# Reshaping a nanobody against a DUF4911 protein

The target was a DUF4911 domain-containing protein from a Deltaproteobacteria bacterium: MVVTRRVTDVVPIYLALPPREIAYVKFVFESYEGVAVVRTLDRHAAHLVVLVAPDFEADARAVVRSLAGEGACAETGPPAGFDGDWLGPED

The starting binder was a 118-residue nanobody: EVQLVESGGGLVQPGGSLRLSCAASDYWFAIFLVGWYRQAPGKGREFVAAINKNGGTEYADSVKGRFTISRDNSKNTVYLQMNSLRAEDTAVYYCAALAKLRTLEFYWGQGTQVTVSS

In silico complex, binder last:
């Protein structure tokens, strides 16, 4: 689904993870509608961005901490060379 | 607080089957996802399978075709049917639920041992 919205209406959380965890992490965030949209930034280096609705930032960060505690992902800054285009085609 | 009770673990021969159960004592309506994870001795905790409120499922590649996750809303219970068990499946299996009471959080069971041995 292509989502058109203004950049100022989301909170980005960048995640690094093994490629094998991508499907699971996306499944987790998609299981609760309205909290976040997940985009793959680099399938080989397995970076994701979680685009969080501002009112749900605390919820999303709690989920990220739980997943990181289990070793499924780690929060990062934006990947090197990333130009901020979250709405482009998923990689 | 969401409390989860796992059951169904035990000792089984290679090629055998077990069914694990994860029952939620309260707050079933607030649970959006139930998953199974496992931890073998000396290894990290590994995702196995998950089912969401809408019936969507996700499986780890290592168990696809052998394990089936399902849910019974009338019993507030999620099941993991494990077929064609292998020695490599030996682990403590943990049930976890993603639920929103105040915030969206994971709640974990205490684990049930599965041992696959000749």
């Amino acid at each position: 689904m292509v989502v058109t919205r203004r950049v100022t209406d989301v909170v980005p959380i960048y995640l690094a993870l093994p490629p094998r965890e991508i499907a699971y992490v996306k499944f987790v965030f998609e299981s609760y509608e309205g909290v976040a949209v997940v985009r793959t930034l680099d399938r080989h280096a397995a970076h994701l961005v979680v685009l969080v609705a501002p009112d749900f930032e605390a919820d999303a960060r709690a989920v990220v901490r739980s997943l990181a505690g289990e070793g499924a992902c780690a929060e990062t800054g934006p990947p090197a060379g990333f130009d901020g285009d979250w709405l482009g085609p998923e990689d | 607080e969401v409390q989860l009770v796992e059951s169904g673990g035990g000792l089984v021969q290679p090629g055998g089957s077990l069914r694990l159960s994860c029952a939620a004592s309260d707050y079933w309506f607030a649970i959006f996802l139930v998953g199974w994870y496992r931890q073998a001795p000396g290894k990290g905790r590994e995702f196995v399978a998950a089912i969401n409120k809408n019936g969507g499922t996700e499986y780890a590649d290592s168990v696809k075709g052998r394990f089936t996750i399902s849910r019974d809303n009338s019993k507030n219970t999620v099941y993991l049917q494990m077929n064609s068990l292998r020695a490599e499946d030996t682990a403590v299996y943990y049930c976890a639920a993603l639920a929103k009471l105040r915030t969206l959080e994971f709640y974990w069971g205490q684990g049930t041992q599965v041992t696959v041995s000749s």

The site was largely helical. On the target, one stretch presented Ala23, Tyr24, Phe27, Val28 and Ser31, followed by loop residues Tyr32 and Glu33, while another presented Asp59, Ala62, Val63, Ser66, Leu67 and Glu70. The binder's CDR1 and CDR2 met the first stretch, CDR3 reached both, and framework residues touched target Tyr24 and Glu70. Numbering runs sequentially along each chain, with no antibody scheme applied.

All structures and binding effects here are model predictions, not experimental findings.

## p.Leu104Phe

The binder bearing p.Leu104Phe was predicted to hold the target about as well as the starting design. In CDR3, Leu104 had packed against target Tyr32, Asp59 and Val63, with a backbone hydrogen bond to Asp59. Phenylalanine kept the packing without that bond. Elsewhere, binder Phe106 gained target Leu67 and binder Leu33 lost target Ser31. The swap was not kept.

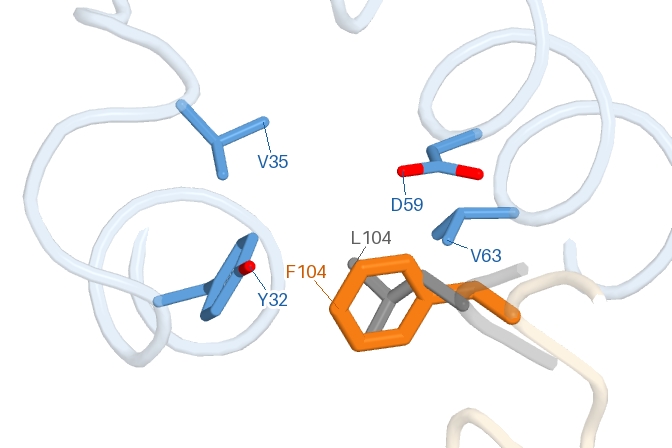
The p.Leu104Phe swap near target Tyr32, Asp59 and Val63, with the old side chain gray, the new one orange and target residues blue. Each close-up shows one of several predicted models, with close polar atoms joined by dashes; only those that persist from model to model count as bonds in the text.

## p.Leu104Tyr

With p.Leu104Tyr, binding was expected to increase, and this mutant became the working design. Its contacts changed just as they had with phenylalanine, except that binder Phe32 also reached target Ser31. The hydroxyl may have suited the partly polar surroundings, but it made no identifiable hydrogen bond.

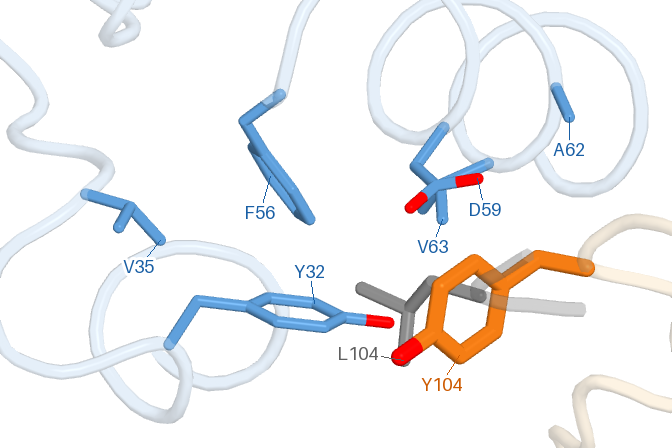
The p.Leu104Tyr swap near target Tyr32, Asp59 and Val63.

## p.Leu98Tyr

Under p.Leu98Tyr, predicted binding went down. Leu98, in CDR3, had touched target Val63, and the larger tyrosine added Val28 and Ser66. Binder Leu33 regained target Ser31, but binder Phe106 lost target Leu67. The ring may have gained its reach at a neighbor's expense.

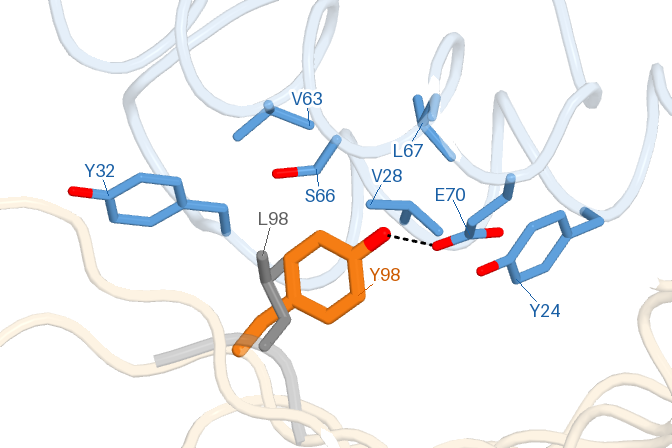
The p.Leu98Tyr swap near target Val28, Val63 and Ser66.

## p.Leu33Phe

The computed verdict on p.Leu33Phe was a large loss. Leu33, in CDR1, had rested on target Phe27 and Val28, and with phenylalanine the complex could not be modelled reliably. The ring probably lacked room in this setting.

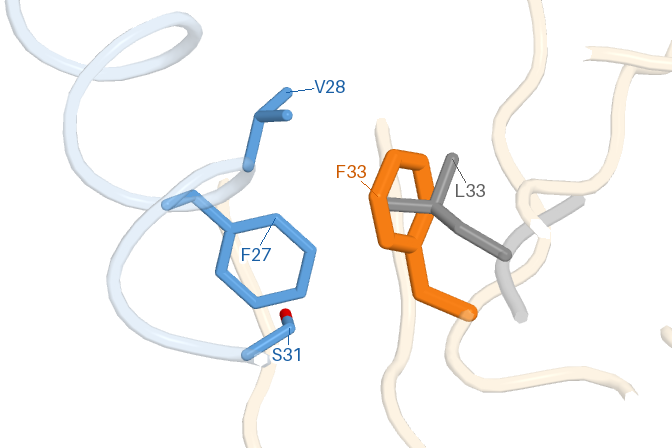
The p.Leu33Phe swap near target Phe27, Val28 and Ser31.

## p.Asn52Leu/p.Tyr104Asn

Against the working design, p.Asn52Leu/p.Tyr104Asn lost heavily on predicted affinity. Asn52, in CDR2, had packed on target Phe27 and Ser31 and hydrogen-bonded to the serine, which a leucine side chain cannot do. At 104, a small amide replaced the ring lying on target Tyr32, Asp59 and Val63. No trustworthy complex emerged, and either swap could have been responsible.

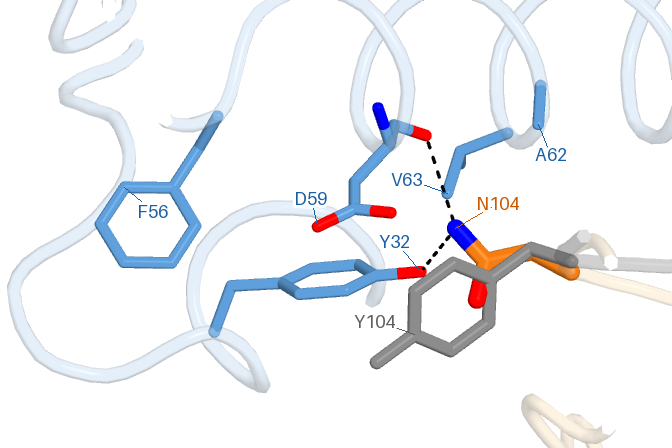
The p.Tyr104Asn swap near target Tyr32, Asp59 and Val63.

## p.Phe32Tyr/p.Leu98Phe/p.Phe106Trp

The binder bearing p.Phe32Tyr/p.Leu98Phe/p.Phe106Trp was predicted to bind far worse than the working design. Phe32 in CDR1 had contacted target Ser31 and Tyr32, Leu98 target Val63, and Phe106 in CDR3 target Ser66 and Leu67. All three grew, so crowding was plausible, although the placement was too uncertain to show it.

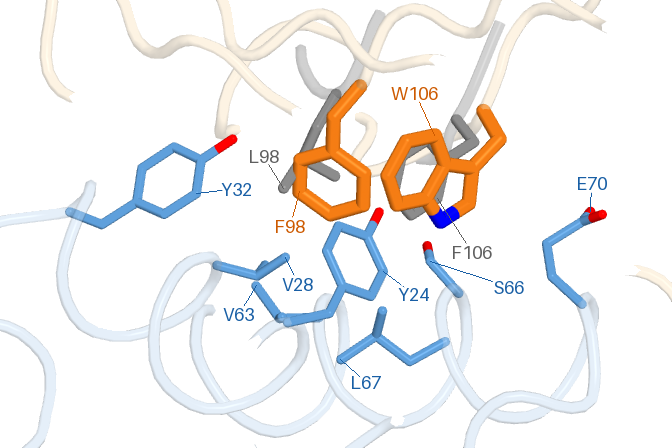
The p.Leu98Phe and p.Phe106Trp swaps near target Val28, Val63, Ser66 and Leu67.

## p.Phe106Glu

With p.Phe106Glu, binding was expected to fall steeply, and no dependable binding mode remained. A carboxylate would be a poor substitute for the ring against target Ser66 and Leu67, especially with target Glu70 nearby.

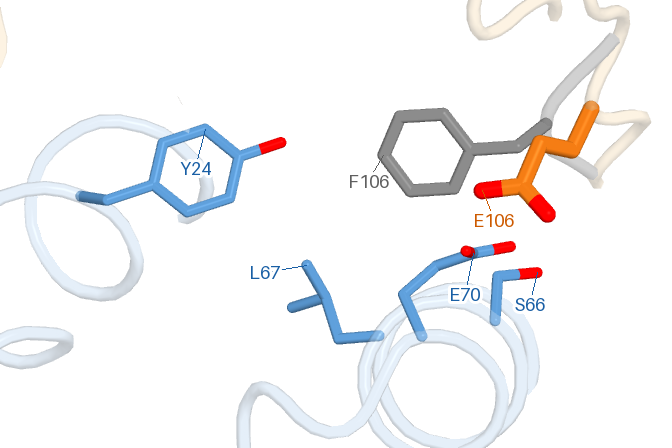
The p.Phe106Glu swap, overlaid on the earlier design's pose, near target Ser66, Leu67 and Glu70.

## p.Val34Ile

Modelled binding went down with p.Val34Ile. Neither side chain at this CDR1 position touched the target consistently, so the contacts offered no explanation. The extra carbon may have disturbed the nanobody's own packing.

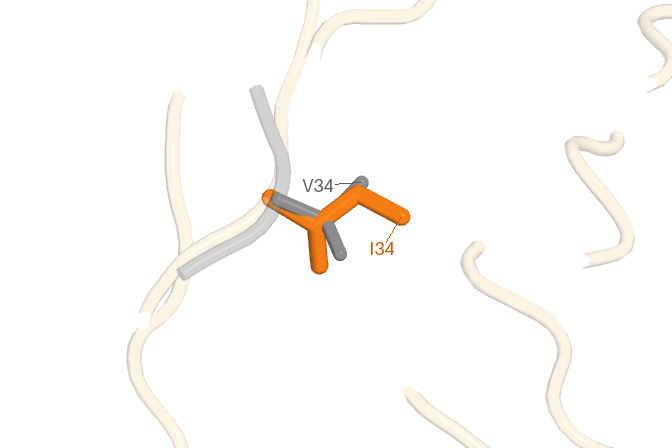
The p.Val34Ile swap, with no target residue close enough to draw.

## p.Leu98Val/p.Tyr104Leu/p.Phe106Leu

For p.Leu98Val/p.Tyr104Leu/p.Phe106Leu, the predicted verdict was a severe loss. The swaps shrank CDR3 side chains that together had covered target Tyr32, Asp59, Val63, Ser66 and Leu67. The mutant found no convincing fit, perhaps because too much packing surface went at once.

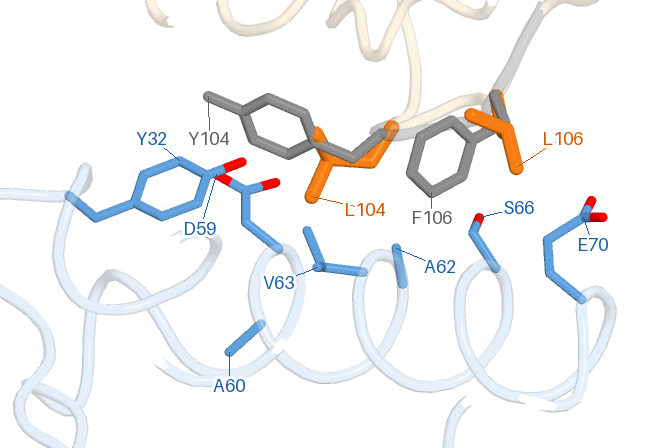
The p.Tyr104Leu and p.Phe106Leu swaps, overlaid on the earlier design's pose, near target Tyr32, Asp59, Val63 and Ser66.

## p.Phe106Leu

On its own, p.Phe106Leu trailed the working design badly in predicted affinity, again without a reliable complex. Leucine preserved hydrophobicity, so the ring's size or flat shape seemed to matter, whether against target Ser66 and Leu67 or in supporting CDR3. This swap could have sufficed to sink the preceding mutant.

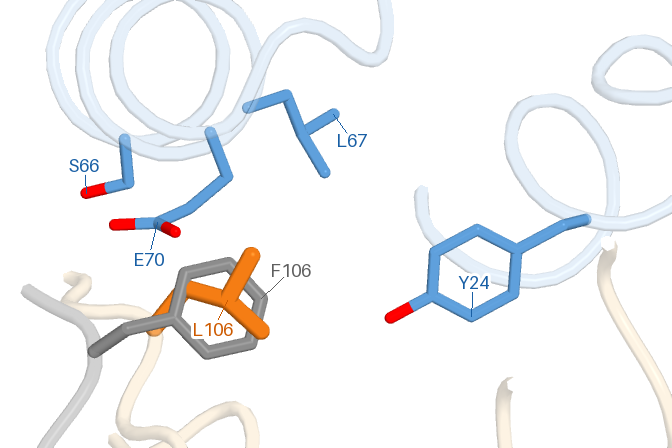
The p.Phe106Leu swap near target Ser66, Leu67 and Glu70.

## p.Phe32Asn/p.Tyr104Leu

The binder bearing p.Phe32Asn/p.Tyr104Leu was expected to bind less well than the working design. Asn32 still touched target Tyr32 and traded packing on Ser31 for a hydrogen bond to its backbone. Leu104 kept the tyrosine's partners, adding target Ala62 and a backbone hydrogen bond to Ser66, while binder Leu98 reached target Tyr32. These additions apparently did not repay the loss of the rings, though the second swap also undid the earlier improvement.

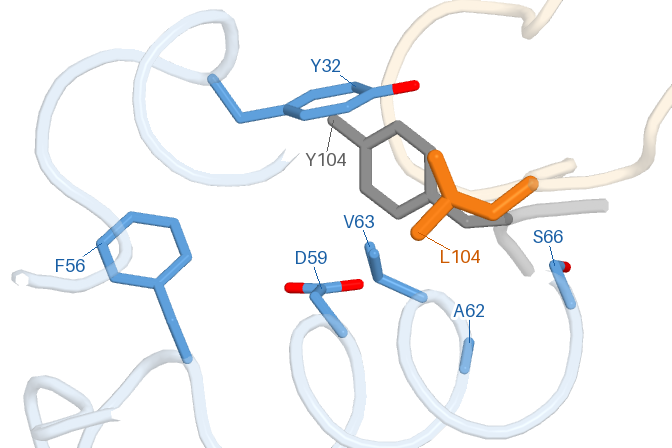
The p.Tyr104Leu swap near target Tyr32, Asp59, Ala62, Val63 and Ser66.

## p.Phe106Asp

With p.Phe106Asp, predicted binding decreased sharply, and the binder could not be placed with confidence. Short, charged aspartate was ill suited to covering target Ser66 and Leu67. Since leucine had fared badly too, the missing ring was a likelier common cause than charge.

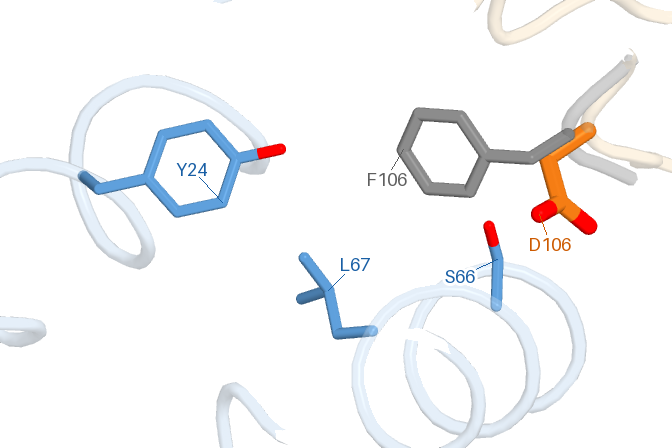
The p.Phe106Asp swap near target Tyr24, Ser66 and Leu67.

## p.Ala50Thr

Computed binding dropped a long way with p.Ala50Thr. The methyl of Ala50, in CDR2, had sat against target Phe27, and threonine left no credible arrangement. There was probably too little space for a branched, partly polar side chain beside that ring.

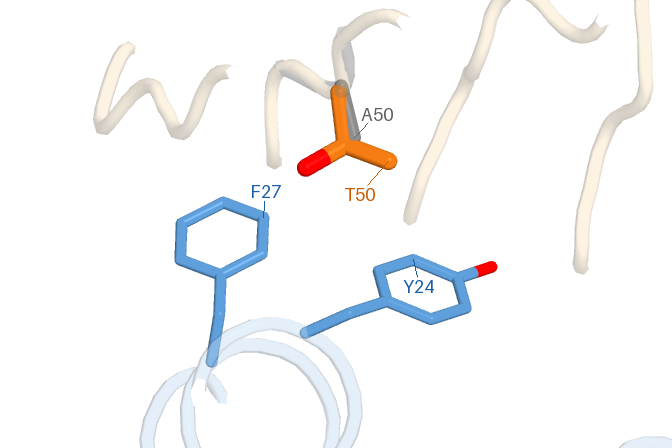
The p.Ala50Thr swap, overlaid on the earlier design's pose, near target Tyr24 and Phe27.

## p.Asn54Asp/p.Leu98Tyr

The modelled verdict on p.Asn54Asp/p.Leu98Tyr was a loss. Asn54, in CDR2, had grazed target Ser31 and Glu33, whereas aspartate made no lasting contact, possibly repelled by the glutamate. Tyr98 left target Val63 for Val28 and Ser66 and hydrogen-bonded to Glu70, and binder Phe106 again lost target Leu67. Tyr98 had been unfavorable alone, so the aspartate's share was unclear.

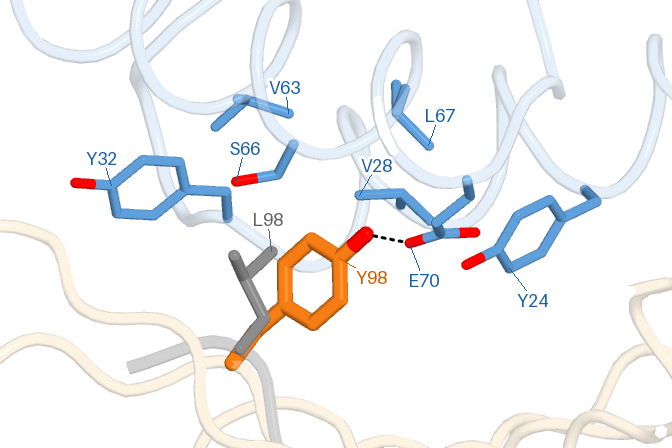
The p.Leu98Tyr swap near target Val28, Ser66 and Glu70.

## p.Ala50Gly/p.Leu98Tyr/p.Tyr104Val

Against the working design, p.Ala50Gly/p.Leu98Tyr/p.Tyr104Val won on predicted affinity by a wide margin, and all three swaps were carried forward. Gly50 only brushed target Phe27. Val104 kept target Tyr32 and Asp59 but gave up Val63, while Tyr98 covered target Val28, Val63 and Ser66 and hydrogen-bonded to the serine. Binder Asn54 gained a hydrogen bond to target Glu33, and binder Lys100 packed on target Tyr32. Binder Phe106 and Trp108 lost target Leu67 and Glu70, respectively.

Shrinking positions 50 and 104 may have let the binder settle so that Tyr98 fitted, but no single swap could be credited.

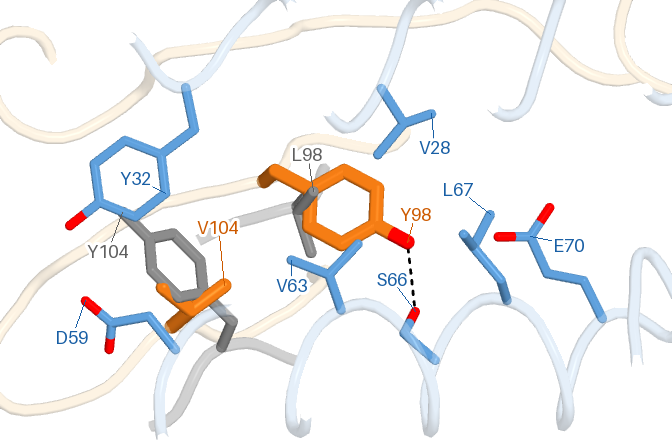
The p.Leu98Tyr and p.Tyr104Val swaps near target Val28, Tyr32, Asp59, Val63 and Ser66.

## p.Leu33Phe/p.Asn52Ala

The binder bearing p.Leu33Phe/p.Asn52Ala was predicted to bind better and became the working design. Phe33 kept target Phe27 and Val28 and added Ser31. Ala52 still touched Ser31 but gave up the hydrogen bond and the contact with Phe27, while binder Val104 gained target Ala62. Phe33 had fared very poorly before, so Ala52, the previously adopted swaps, or both may have made room for it.

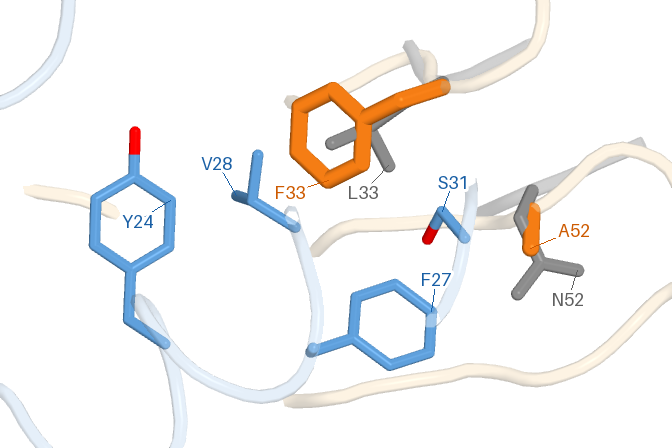
The p.Leu33Phe and p.Asn52Ala swaps near target Phe27, Val28 and Ser31.

## p.Thr57Ser/p.Glu58Ala

With p.Thr57Ser/p.Glu58Ala, binding was expected to stay about level, and the working design stood. In CDR2, serine at 57 skimmed target Phe27 as threonine had, while Ala58 kept Phe27 and lost Ala23. The glutamate's charge and length seemed dispensable here.

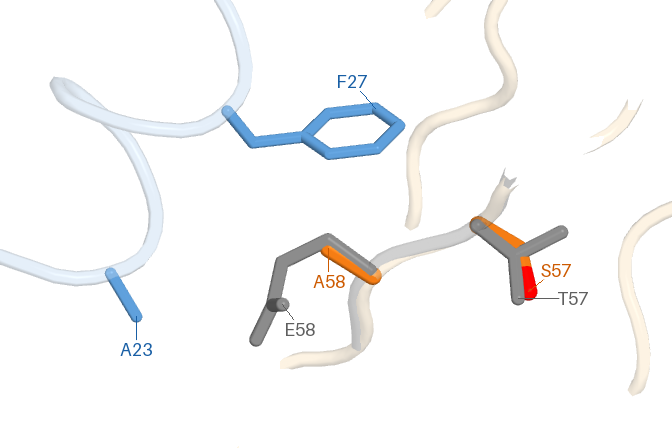
The p.Thr57Ser and p.Glu58Ala swaps near target Ala23 and Phe27.

## p.Gly56Met/p.Lys100Ile/p.Val104Pro

Predicted binding went far down with p.Gly56Met/p.Lys100Ile/p.Val104Pro, leaving no secure pose. Methionine added bulk where CDR2 had just grazed target Phe27. Isoleucine removed the charge behind Lys100's salt bridge to target Asp59. Proline constrained the backbone where Val104 had met target Tyr32, Asp59 and Ala62. Any of these could have done the damage.

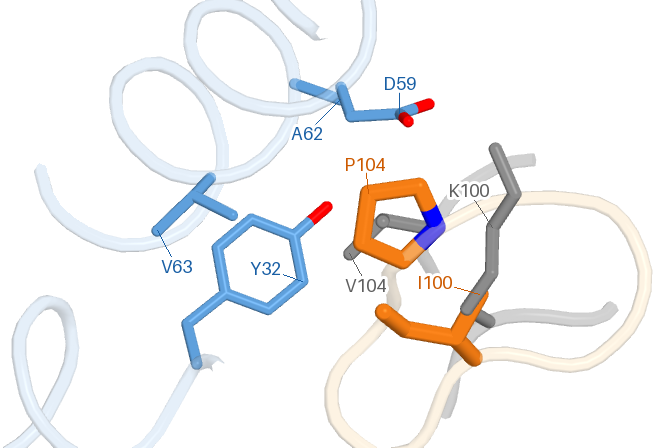
The p.Lys100Ile and p.Val104Pro swaps near target Tyr32, Asp59 and Ala62.

## p.Phe32Leu/p.Tyr98Trp

The computed verdict on p.Phe32Leu/p.Tyr98Trp was a large loss, with the complex left uncertain. Leucine removed the ring from target Ser31 and Tyr32. Tryptophan brought a wider ring to target Val28 and Val63 and lacked the hydroxyl available to Ser66. Their effects could not be separated.

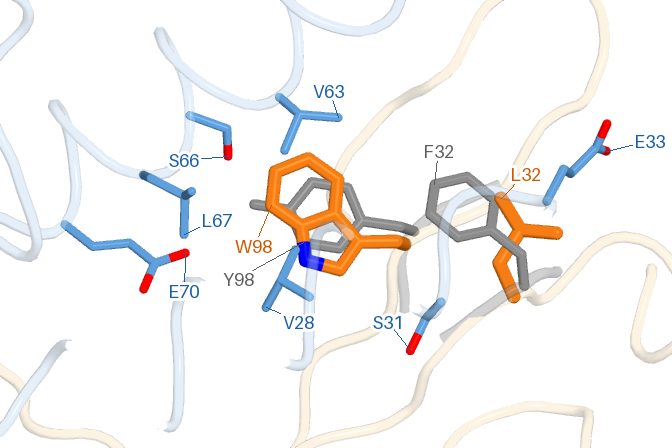
The p.Phe32Leu and p.Tyr98Trp swaps near target Val28, Ser31, Val63 and Ser66.

## The final design and what the target favored

The best design carried p.Leu33Phe/p.Ala50Gly/p.Asn52Ala/p.Leu98Tyr/p.Leu104Val. It had a confidently modelled interface and was predicted to bind far better than the starting binder.

Its sequence was: EVQLVESGGGLVQPGGSLRLSCAASDYWFAIFFVGWYRQAPGKGREFVAGIAKNGGTEYADSVKGRFTISRDNSKNTVYLQMNSLRAEDTAVYYCAAYAKLRTVEFYWGQGTQVTVSS

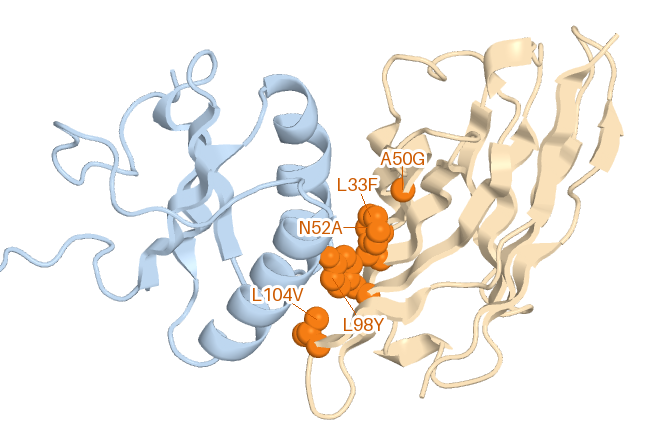
The final complex, with the target pale blue, the binder pale orange and side chains that differ from the start as orange spheres.

The predictions favored aromatic binder residues with small neighbors. Phe33 covered target Phe27, Val28 and Ser31 in the company of Gly50 and Ala52. Tyr98 spanned target Val28, Val63 and Ser66, with Val104 against target Tyr32, Asp59 and Ala62. Both rings were unfavorable when introduced alone, so they are best adopted with their accompanying swaps.

Around them, binder Phe32 lay on target Ser31 and Tyr32, and framework Tyr37 and Phe47 held target Tyr24. The polar links were binder Lys100 to target Asp59, Asn54 to target Glu33, Tyr37 to target Tyr24 and Tyr98 to target Ser66. Binder positions 57 and 58 tolerated smaller side chains.

The predictions argued against threonine at binder position 50, isoleucine at 34, and acidic or leucine replacements for Phe106, although that ring was tested only in an earlier background and was not among the final design's main contacts. More tentatively, since they were only tried in combinations, they disfavored replacing binder Phe32 or Lys100, or placing tryptophan at 98 or proline at 104.